# Redesigning an antibody Fv against a putative quinol monooxygenase from Cupriavidus

The surface this Fv covers is mostly helical, with charged side chains interspersed among small and hydrophobic ones, and it takes in a short loop. Nothing here is measured: structures and binding effects are all computational predictions.

Target sequence: MHAVVVTIEVLPEKRNAFRDAILTNAAQSLAIEPGCFTFDVLESPTEPAFLLYEIYRDAAAFKDHLAMRHFHDFDRATSAWLVSKKVAEYGRLESERLESKP

Starting Fv: VH: QVQLQQPGAELVKPGASVKLSCKASGYTFDDDFIHWVKQRPGHGLEWIGEIAPQADYTNYNEKIQKKATLTADKSSSTAFMQLSSLTSEDSAVYYCARQNIIALMFVWGAGTTVTVSS VL: DILLTQSPAILSVSPGERVSFSCRASQSIRKALHWYQQRTNGSPRLLIKYANQPASGIPSRFSGSGSGTDFTLSINSVESEDIANYYCQQSYKLLITFGSGTKLEIK

Structure prediction before any mutation:
Amino acid sequence: MHAVVVTIEVLPEKRNAFRDAILTNAAQSLAIEPGCFTFDVLESPTEPAFLLYEIYRDAAAFKDHLAMRHFHDFDRATSAWLVSKKVAEYGRLESERLESKP
Amino acid sequence: QVQLQQPGAELVKPGASVKLSCKASGYTFDDDFIHWVKQRPGHGLEWIGEIAPQADYTNYNEKIQKKATLTADKSSSTAFMQLSSLTSEDSAVYYCARQNIIALMFVWGAGTTVTVSS
Amino acid sequence: DILLTQSPAILSVSPGERVSFSCRASQSIRKALHWYQQRTNGSPRLLIKYANQPASGIPSRFSGSGSGTDFTLSINSVESEDIANYYCQQSYKLLITFGSGTKLEIK
């Protein structure tokens, strides 16, 4: 499986709006994309910062995600709110899991 | 409450240009997308393009002849569409519509009727 | 280019009847399909988003279903205020397209 880790810092005054926008985009990714298996949104307790943990079937499924209009809309609407954004891609190694997506 | 105000009608000569306005109220103008849609009499809806004012972003329908230029003025909360080189086929109702990506809502203006006649 | 085909062009039903509107996409658009109502001399009004999610304030008699290429809008019990044109619209790709519409008439 293909893992994507995104770390984002936003303008402090946009923290709540970004939280709502990214949760909407996460829900749409899981609902619309058969190749999106996980889209976890983590929020820092102290900074206006977020970590996204995304699992896709393969790198092609992640390319499909980037081509979707719901991602484009999210990306364009929030681009002026970003202080920083880093995207890292990984191959997920198989390990024992205690929890699975329903 | 969210509202988009458009002038009711515009009468123009063939070959001229017209600038249509869409004034937003009831929300922060620069947080969303404004779409423009054409409807000729007796026809369906045709997407012209979109503008996201805060991102300085425009996107146009590549499958139709480009006649539109989209702009916005954040200080007046107004989006604009300029139509150029008008012909009788440009006679239509032109709608603006607001897309809110957080609430997943669309709100439409009442439309401006453009009539191109000699 | 994603084409949306709506059929039939006109539906005529009696008040209280169930009616269904069809929209077919030329390729899979998953659930990225939306339904609009446009009454005579009115602007479009969003009814259903993402195939099956009612928009805010939409009467419960409206529902949507489908995924992939075949989509249906249903009115469980048609009322006289439902006389309108109904359009499907896709937002799968950046280029937004609309179907040609189906006119609902009440006998």
């Amino acid at each position: 499986m293909h893992a994507v880790v995104v770390t984002i810092e936003v303008l402090p005054e946009k923290r709540n709006a970004f939280r709502d926008a990214i949760l909407t985009n996460a829900a749409q990714s899981l609902a619309i994309e058969p190749g999106c298996f996980t889209f976890d949104v983590l929020e820092s307790p102290t900074e206006p910062a977020f970590l996204l943990y995304e699992i896709y079937r393969d790198a092609a499924a992640f390319k499909d995600h980037l081509a979707m209009r719901h991602f484009h809309d999210f990306d364009r609407a929030t681009s002026a709110w970003l202080v920083s954004k880093k995207v890292a891609e990984y191959g997920r190694l198989e390990s024992e899991r205690l929890e699975s997506k329903p | 409450q969210v509202q988009l105000q458009q002038p009711g009608a515009e009468l123009v000569k063939p070959g001229a240009s017209v600038k249509l306005s869409c004034k937003a109220s009831g929300y922060t103008f620069d947080d969303d997308f404004i779409h423009w849609v054409k409807q000729r009499p007796g026809h369906g809806l045709e997407w012209i393009g979109e503008i996201a004012p805060q991102a300085d972003y425009t996107n146009y329908n590549e499958k139709i002849q480009k006649k539109a230029t989209l702009t916005a003025d954040k200080s007046s909360s107004t989006a604009f569409m300029q139509l150029s080189s008008l012909t009788s086929e440009d006679s239509a109702v032109y709608y603006c519509a607001r897309q809110n990506i957080i609430a997943l809502m669309f709100v439409w203006g009442a439309g401006t009727t453009v009539t191109v006649s000699s | 280019d994603i084409l949306l085909t709506q059929s039939p062009a006109i539906l005529s039903v009696s008040p209280g009847e169930r009616v269904s509107f069809s929209c077919r996409a030329s390729q899979s658009i998953r659930k990225a399909l939306h339904w609009y109502q446009q009454r005579t001399n009115g602007s479009p009004r969003l009814l259903i988003k993402y195939a099956n999610q009612p928009a805010s304030g939409i009467p419960s008699r409206f529902s949507g279903s489908g995924s992939g290429t075949d989509f249906t809008l249903s009115i469980n019990s048609v009322e006289s205020e439902d006389i309108a044109n109904y359009y499907c619209q896709q937002s799968y790709k950046l280029l937004i397209t609309f179907g040609s519409g189906t006119k609902l008439e009440i006998k």

HC and LC mark the binder's heavy and light chains, each numbered sequentially; residues without a prefix belong to the target. Every mutant is made from, and compared with, the best design so far, called the parent.

## The heavy chain loops

With asparagine in place of HC Phe33, binding is presumably reduced. The CDR-H1 phenylalanine lies across Asp73, Arg76 and Ala77, whereas asparagine offers only a hydrogen bond to Arg76. HC Ala52 picks up contact with Arg76, but LC Tyr50 loses Gln28. A small polar group seems a poor exchange for a ring that covers a whole turn of helix.

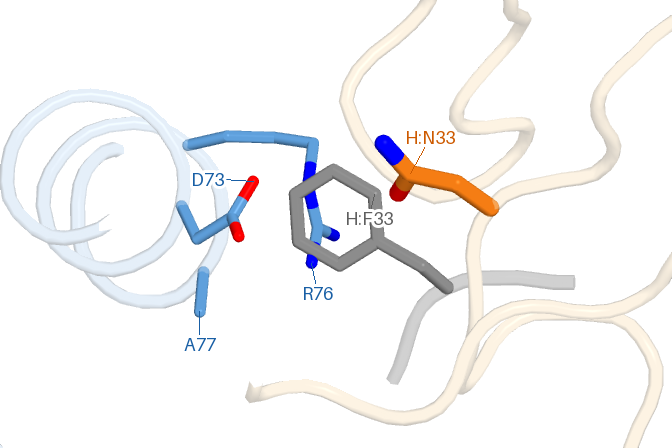
Asparagine in place of HC Phe33 near Asp73, Arg76 and Ala77, with the old side chain gray, the new one orange and target residues blue. Only one of the repeated predictions is pictured each time, with dashes for its possible hydrogen bonds; a bond that most other predictions lack is treated as absent in the text.

Leucine in place of HC Gln54 leaves the predicted hold on the target about as it was. Both side chains merely graze Ala80 from CDR-H2, so leucine probably has little surface to bury.

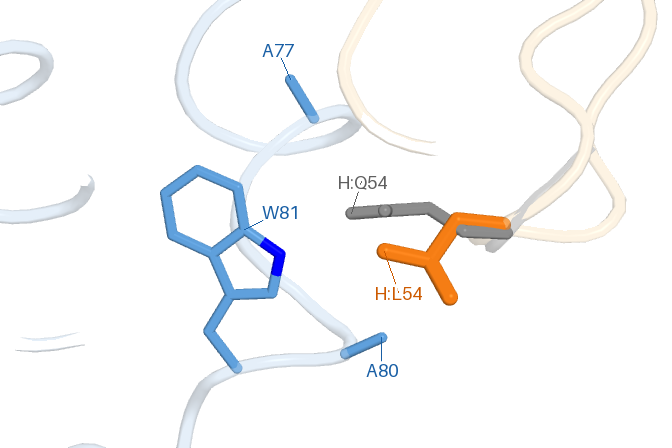
Leucine in place of HC Gln54, with Ala77, Ala80 and Trp81.

Alanine in place of HC Leu104 is a roughly neutral change for predicted binding. Neither residue makes lasting contact from this CDR-H3 position. HC Phe33 and HC Ile101 lose Ala77, and LC Tyr50 loses Gln28, at no evident cost. The starting Fv remains the parent.

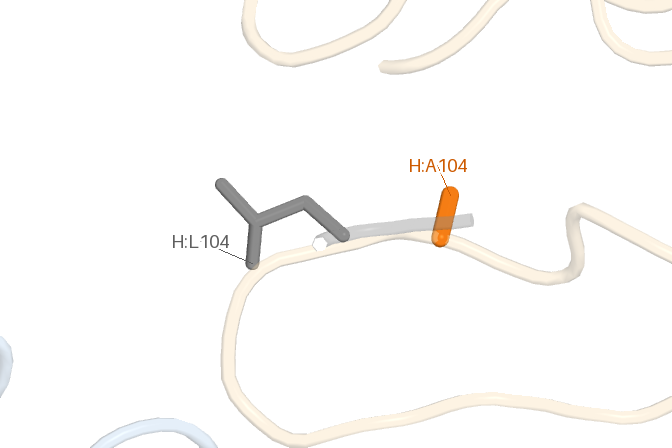
Alanine in place of HC Leu104, with the old binder laid onto the new pose and no target residue near enough to draw.

## CDR-H1, CDR-H2 and CDR-L3

When lysine goes in place of HC Phe33 and glutamate in place of LC Tyr92, predicted binding suffers badly. In the parent, LC Tyr92 rests against Met68 and forms a backbone-to-backbone hydrogen bond with Arg69. The mutant has no reliable modelled placement, so its contacts are unknown. Both changes put a charge where a ring meets the target, a plausible problem, but neither can be blamed individually.

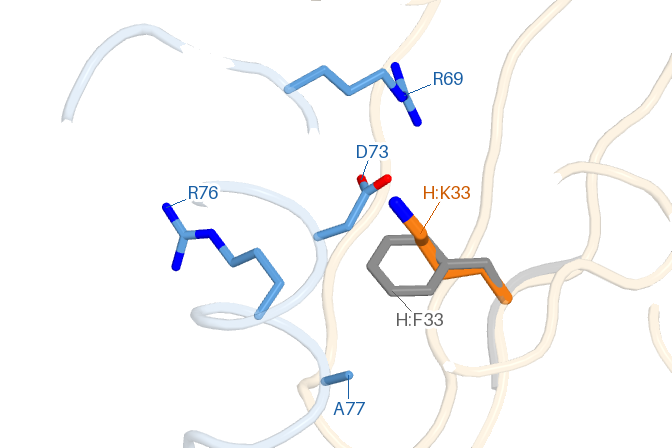
Lysine in place of HC Phe33, laid onto the parent's pose beside Arg69, Asp73, Arg76 and Ala77.

With tyrosine in place of LC Leu94, binding is presumably much reduced. The leucine sits against His72 while its backbone hydrogen-bonds to Arg69. Again the complex cannot be modelled with confidence. One possibility is that the larger, stiffer ring does not fit without displacing that backbone.

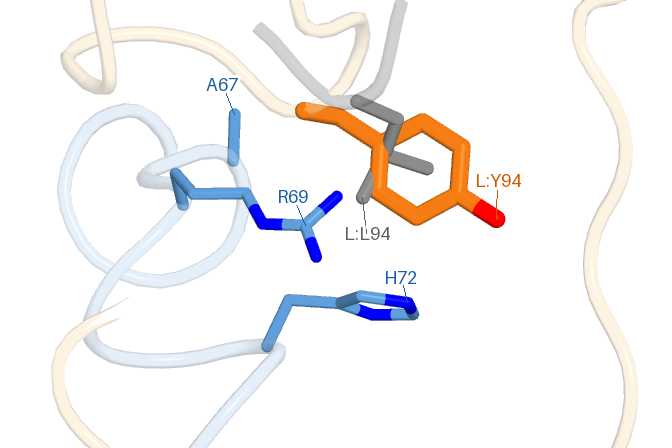
Tyrosine in place of LC Leu94, with Ala67, Arg69 and His72.

Histidine in place of HC Phe33, together with glutamate in place of HC Gln54, leaves the predicted hold far looser. No trustworthy binding arrangement emerges. A smaller, more polar ring could be inadequate over Asp73, Arg76 and Ala77, but the added charge at HC position 54 might also contribute.

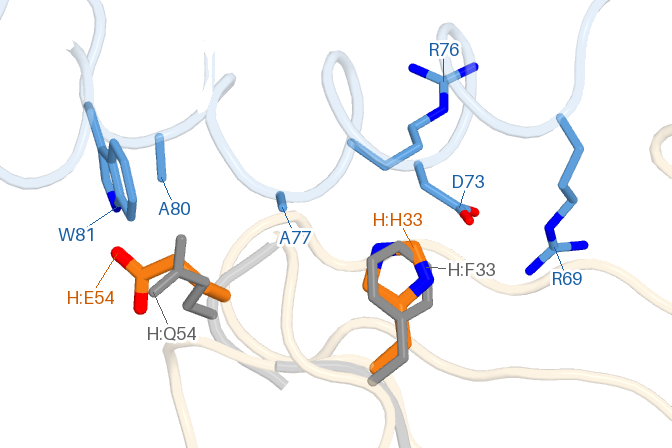
Histidine in place of HC Phe33 and glutamate in place of HC Gln54, with Arg69, Asp73, Arg76, Ala77, Ala80 and Trp81.

Leucine in place of LC Tyr92 is an improvement for predicted binding. It keeps both the Met68 contact and the backbone hydrogen bond with Arg69. Next door, LC Lys93 gains a salt bridge with Asp64 and its own backbone hydrogen bond to Arg69. The smaller hydrophobic side chain may let CDR-L3 settle more closely against the target. This mutant becomes the parent.

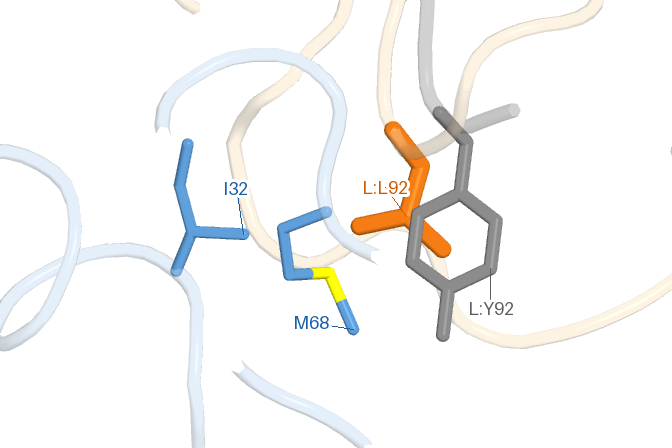
Leucine in place of LC Tyr92, with Ile32 and Met68.

## CDR-H3 and the rim around it

With glutamate in place of HC Asp31 and phenylalanine in place of HC Gln99, predicted binding improves. At HC position 31, contact with Trp81 gives way to a salt bridge with Lys14, plausibly through glutamate's longer reach. At HC position 99, a hydrogen bond to Asp73 gives way to a ring lying against that residue.

Elsewhere, HC Ile102 now meets Asp20 and HC Leu104 meets Gln28, while Asp64 switches its salt bridge from LC Lys93 to LC Arg30. The credit cannot be divided between the changes, and both are carried forward.

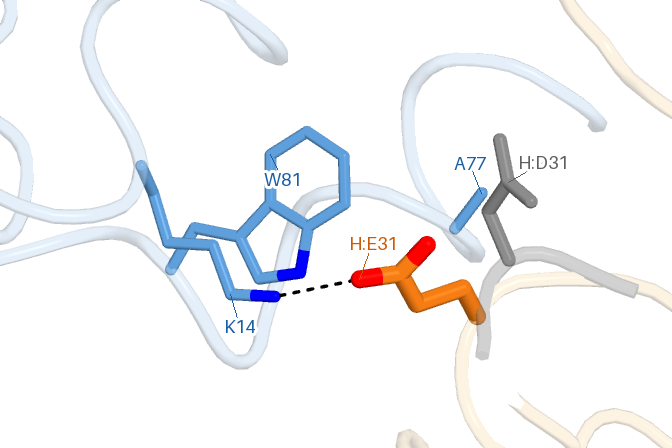
Glutamate in place of HC Asp31, with Lys14, Ala77 and Trp81.

With serine in place of LC Arg30, binding is presumably enhanced. The CDR-L1 arginine touches Ile32 and Pro34, hydrogen-bonds to the Ile32 backbone and pairs with Asp64. Serine keeps only the interactions with Ile32, so the contacts do not explain the gain. Perhaps it supplies the useful hydrogen bond without the cost of immobilizing a long, charged side chain. Serine joins the parent.

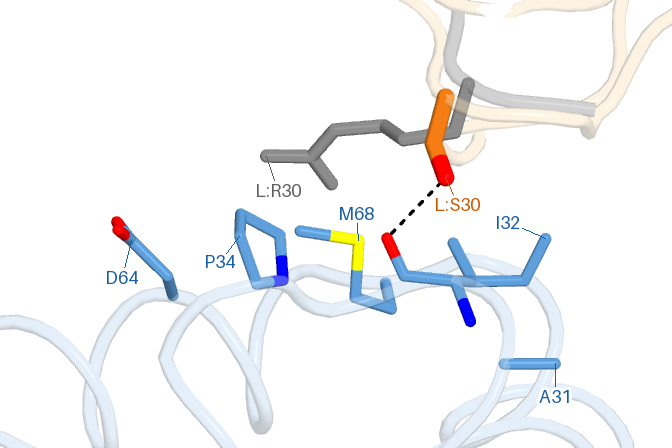
Serine in place of LC Arg30, with Ala31, Ile32, Pro34, Asp64 and Met68.

Arginine in place of HC Phe99 leaves the predicted hold looser. It forms a salt bridge with Asp73, where phenylalanine simply rests, but also brings positive charge close to Arg69. That repulsion may outweigh the new pairing, and it is a problem neither glutamine nor phenylalanine has. HC Tyr57 gains contact with His72, while LC Lys93 loses Ala67. Phenylalanine stays.

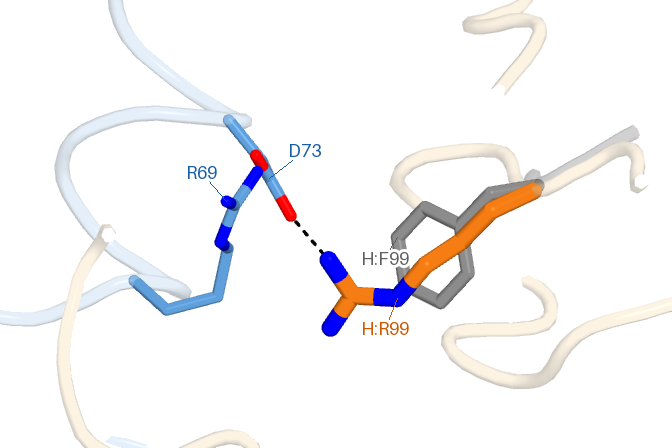
Arginine in place of HC Phe99, with Arg69 and Asp73.

Serine in place of HC Ile101 is an essentially neutral change for predicted binding. Isoleucine leans on Asp73 and Ala77; serine only brushes these and Thr24. Meanwhile HC Gln54 gains contact with Ala80 and a hydrogen bond to Trp81, and the HC Ile102 backbone hydrogen-bonds to Thr24. These gains may offset the lost bulk. The parent keeps isoleucine.

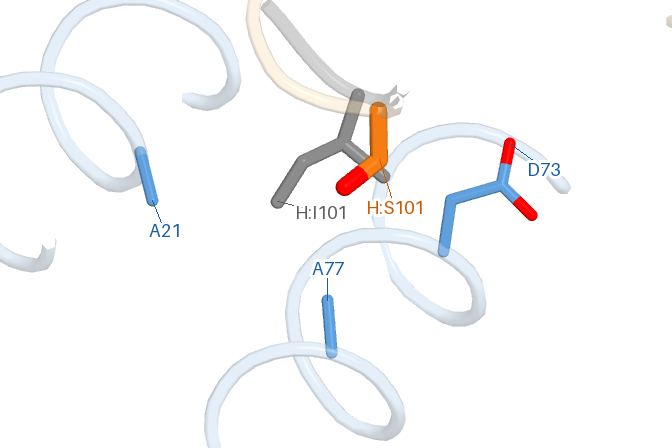
Serine in place of HC Ile101, with Ala21, Asp73 and Ala77.

## Along the stretch from Ala67 to Ala77

As for glutamate in place of LC Lys93, predicted binding is largely unaffected. Lysine's contacts with Ala67 and Met68 disappear, but the backbone hydrogen bond to Arg69 survives, and HC Tyr57 gains contact and a hydrogen bond with His72. Tolerance of a charge reversal suggests that the backbone matters more here than the side chain. The change is not kept.

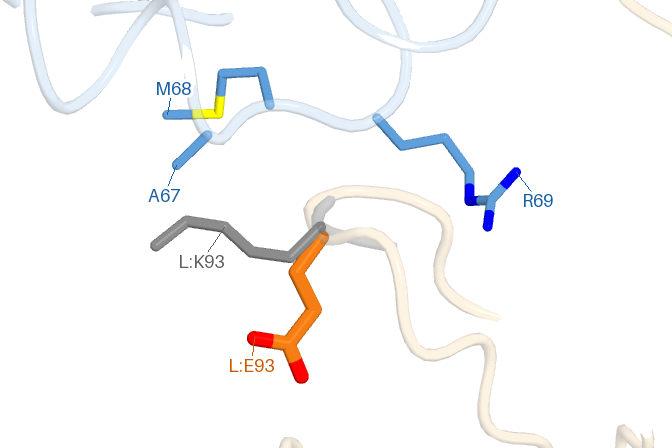
Glutamate in place of LC Lys93, with Ala67, Met68 and Arg69.

With serine in place of HC Gln54, binding is presumably maintained. In this parent, glutamine only skims Arg76 and Ala77, and serine has no persistent contact. As with the earlier leucine, there seems little to gain or lose, and glutamine stays.

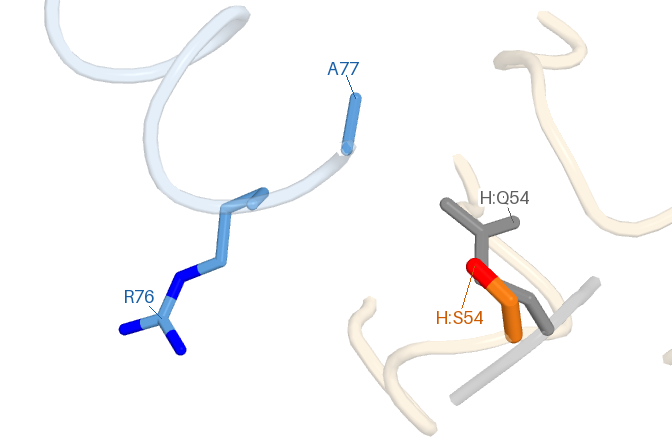
Serine in place of HC Gln54, with Arg76 and Ala77.

Asparagine in place of HC Tyr57 leaves the predicted hold much as it was. Either CDR-H2 side chain lies against Arg76, so the ring appears dispensable. HC Glu50 gains a salt bridge with Arg76 and HC Gln54 meets Ala80, while HC Phe99 loses Asp73. The parent is unchanged.

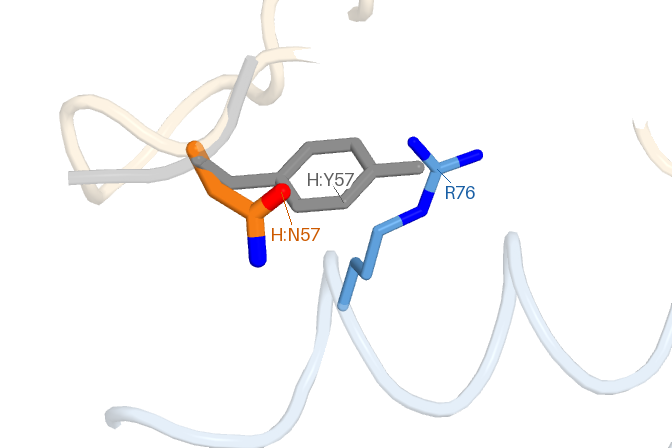
Asparagine in place of HC Tyr57, with Arg76.

Tyrosine in place of HC Phe33 is a roughly neutral change for predicted binding. The ring still covers Asp73, Arg76 and Ala77, and the side chain now hydrogen-bonds to the backbones of Asp73 and Ala77. Those bonds may only repay the cost of taking a hydroxyl out of water. Phenylalanine is retained.

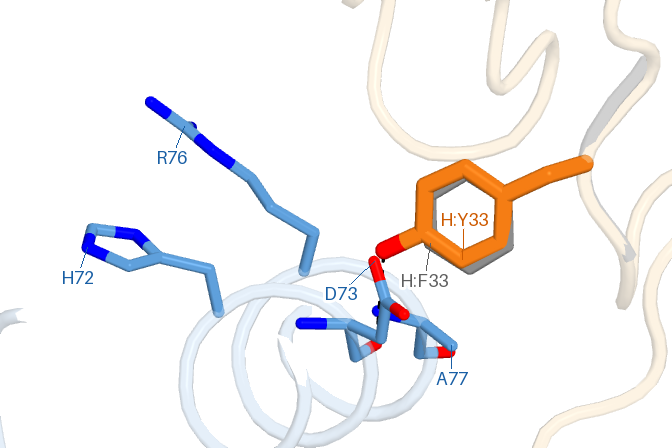
Tyrosine in place of HC Phe33, with His72, Asp73, Arg76 and Ala77.

## The whole interface

The best design carries HC Glu31, HC Phe99, LC Ser30 and LC Leu92. Its interface is modelled with confidence, and it is predicted to bind far better than the starting Fv.

Final Fv: VH: QVQLQQPGAELVKPGASVKLSCKASGYTFDEDFIHWVKQRPGHGLEWIGEIAPQADYTNYNEKIQKKATLTADKSSSTAFMQLSSLTSEDSAVYYCARFNIIALMFVWGAGTTVTVSS VL: DILLTQSPAILSVSPGERVSFSCRASQSISKALHWYQQRTNGSPRLLIKYANQPASGIPSRFSGSGSGTDFTLSINSVESEDIANYYCQQSLKLLITFGSGTKLEIK

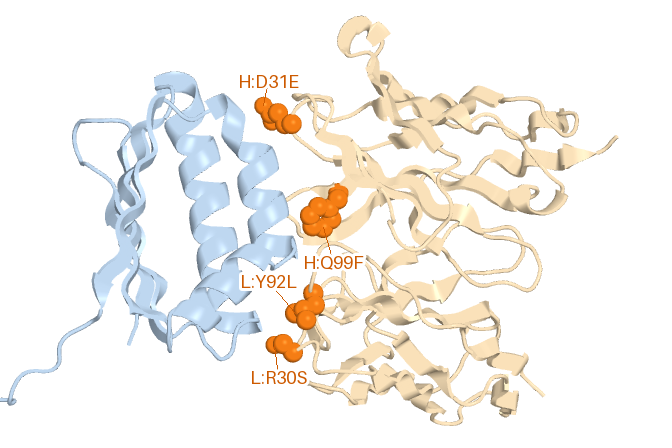
The final complex, with the target pale blue, the binder pale orange and side chains that differ from the start as orange spheres.

The predictions favor a large ring, phenylalanine or tyrosine, at HC position 33 over Asp73, Arg76 and Ala77. They also favor leucines at LC positions 92 and 94, against Met68 and His72, with the CDR-L3 backbone hydrogen-bonded to Arg69. HC Glu50 and LC Ile96 also engage Arg69, though neither is varied here.

Beside Ile32, a small serine at LC position 30 is preferred to arginine. HC Glu31, reaching Lys14, and the uncharged HC Phe99, against Asp73, are favored as a pair. HC positions 54, 57 and 101 and LC position 93 tolerate the single changes tried.

The predictions argue against asparagine at HC position 33, tyrosine at LC position 94 and arginine at HC position 99. Lysine and histidine at HC position 33 are suspect too, though seen only alongside other changes. On this surface a salt bridge is no assurance of better predicted binding, particularly when pairing with Asp73 means approaching Arg69.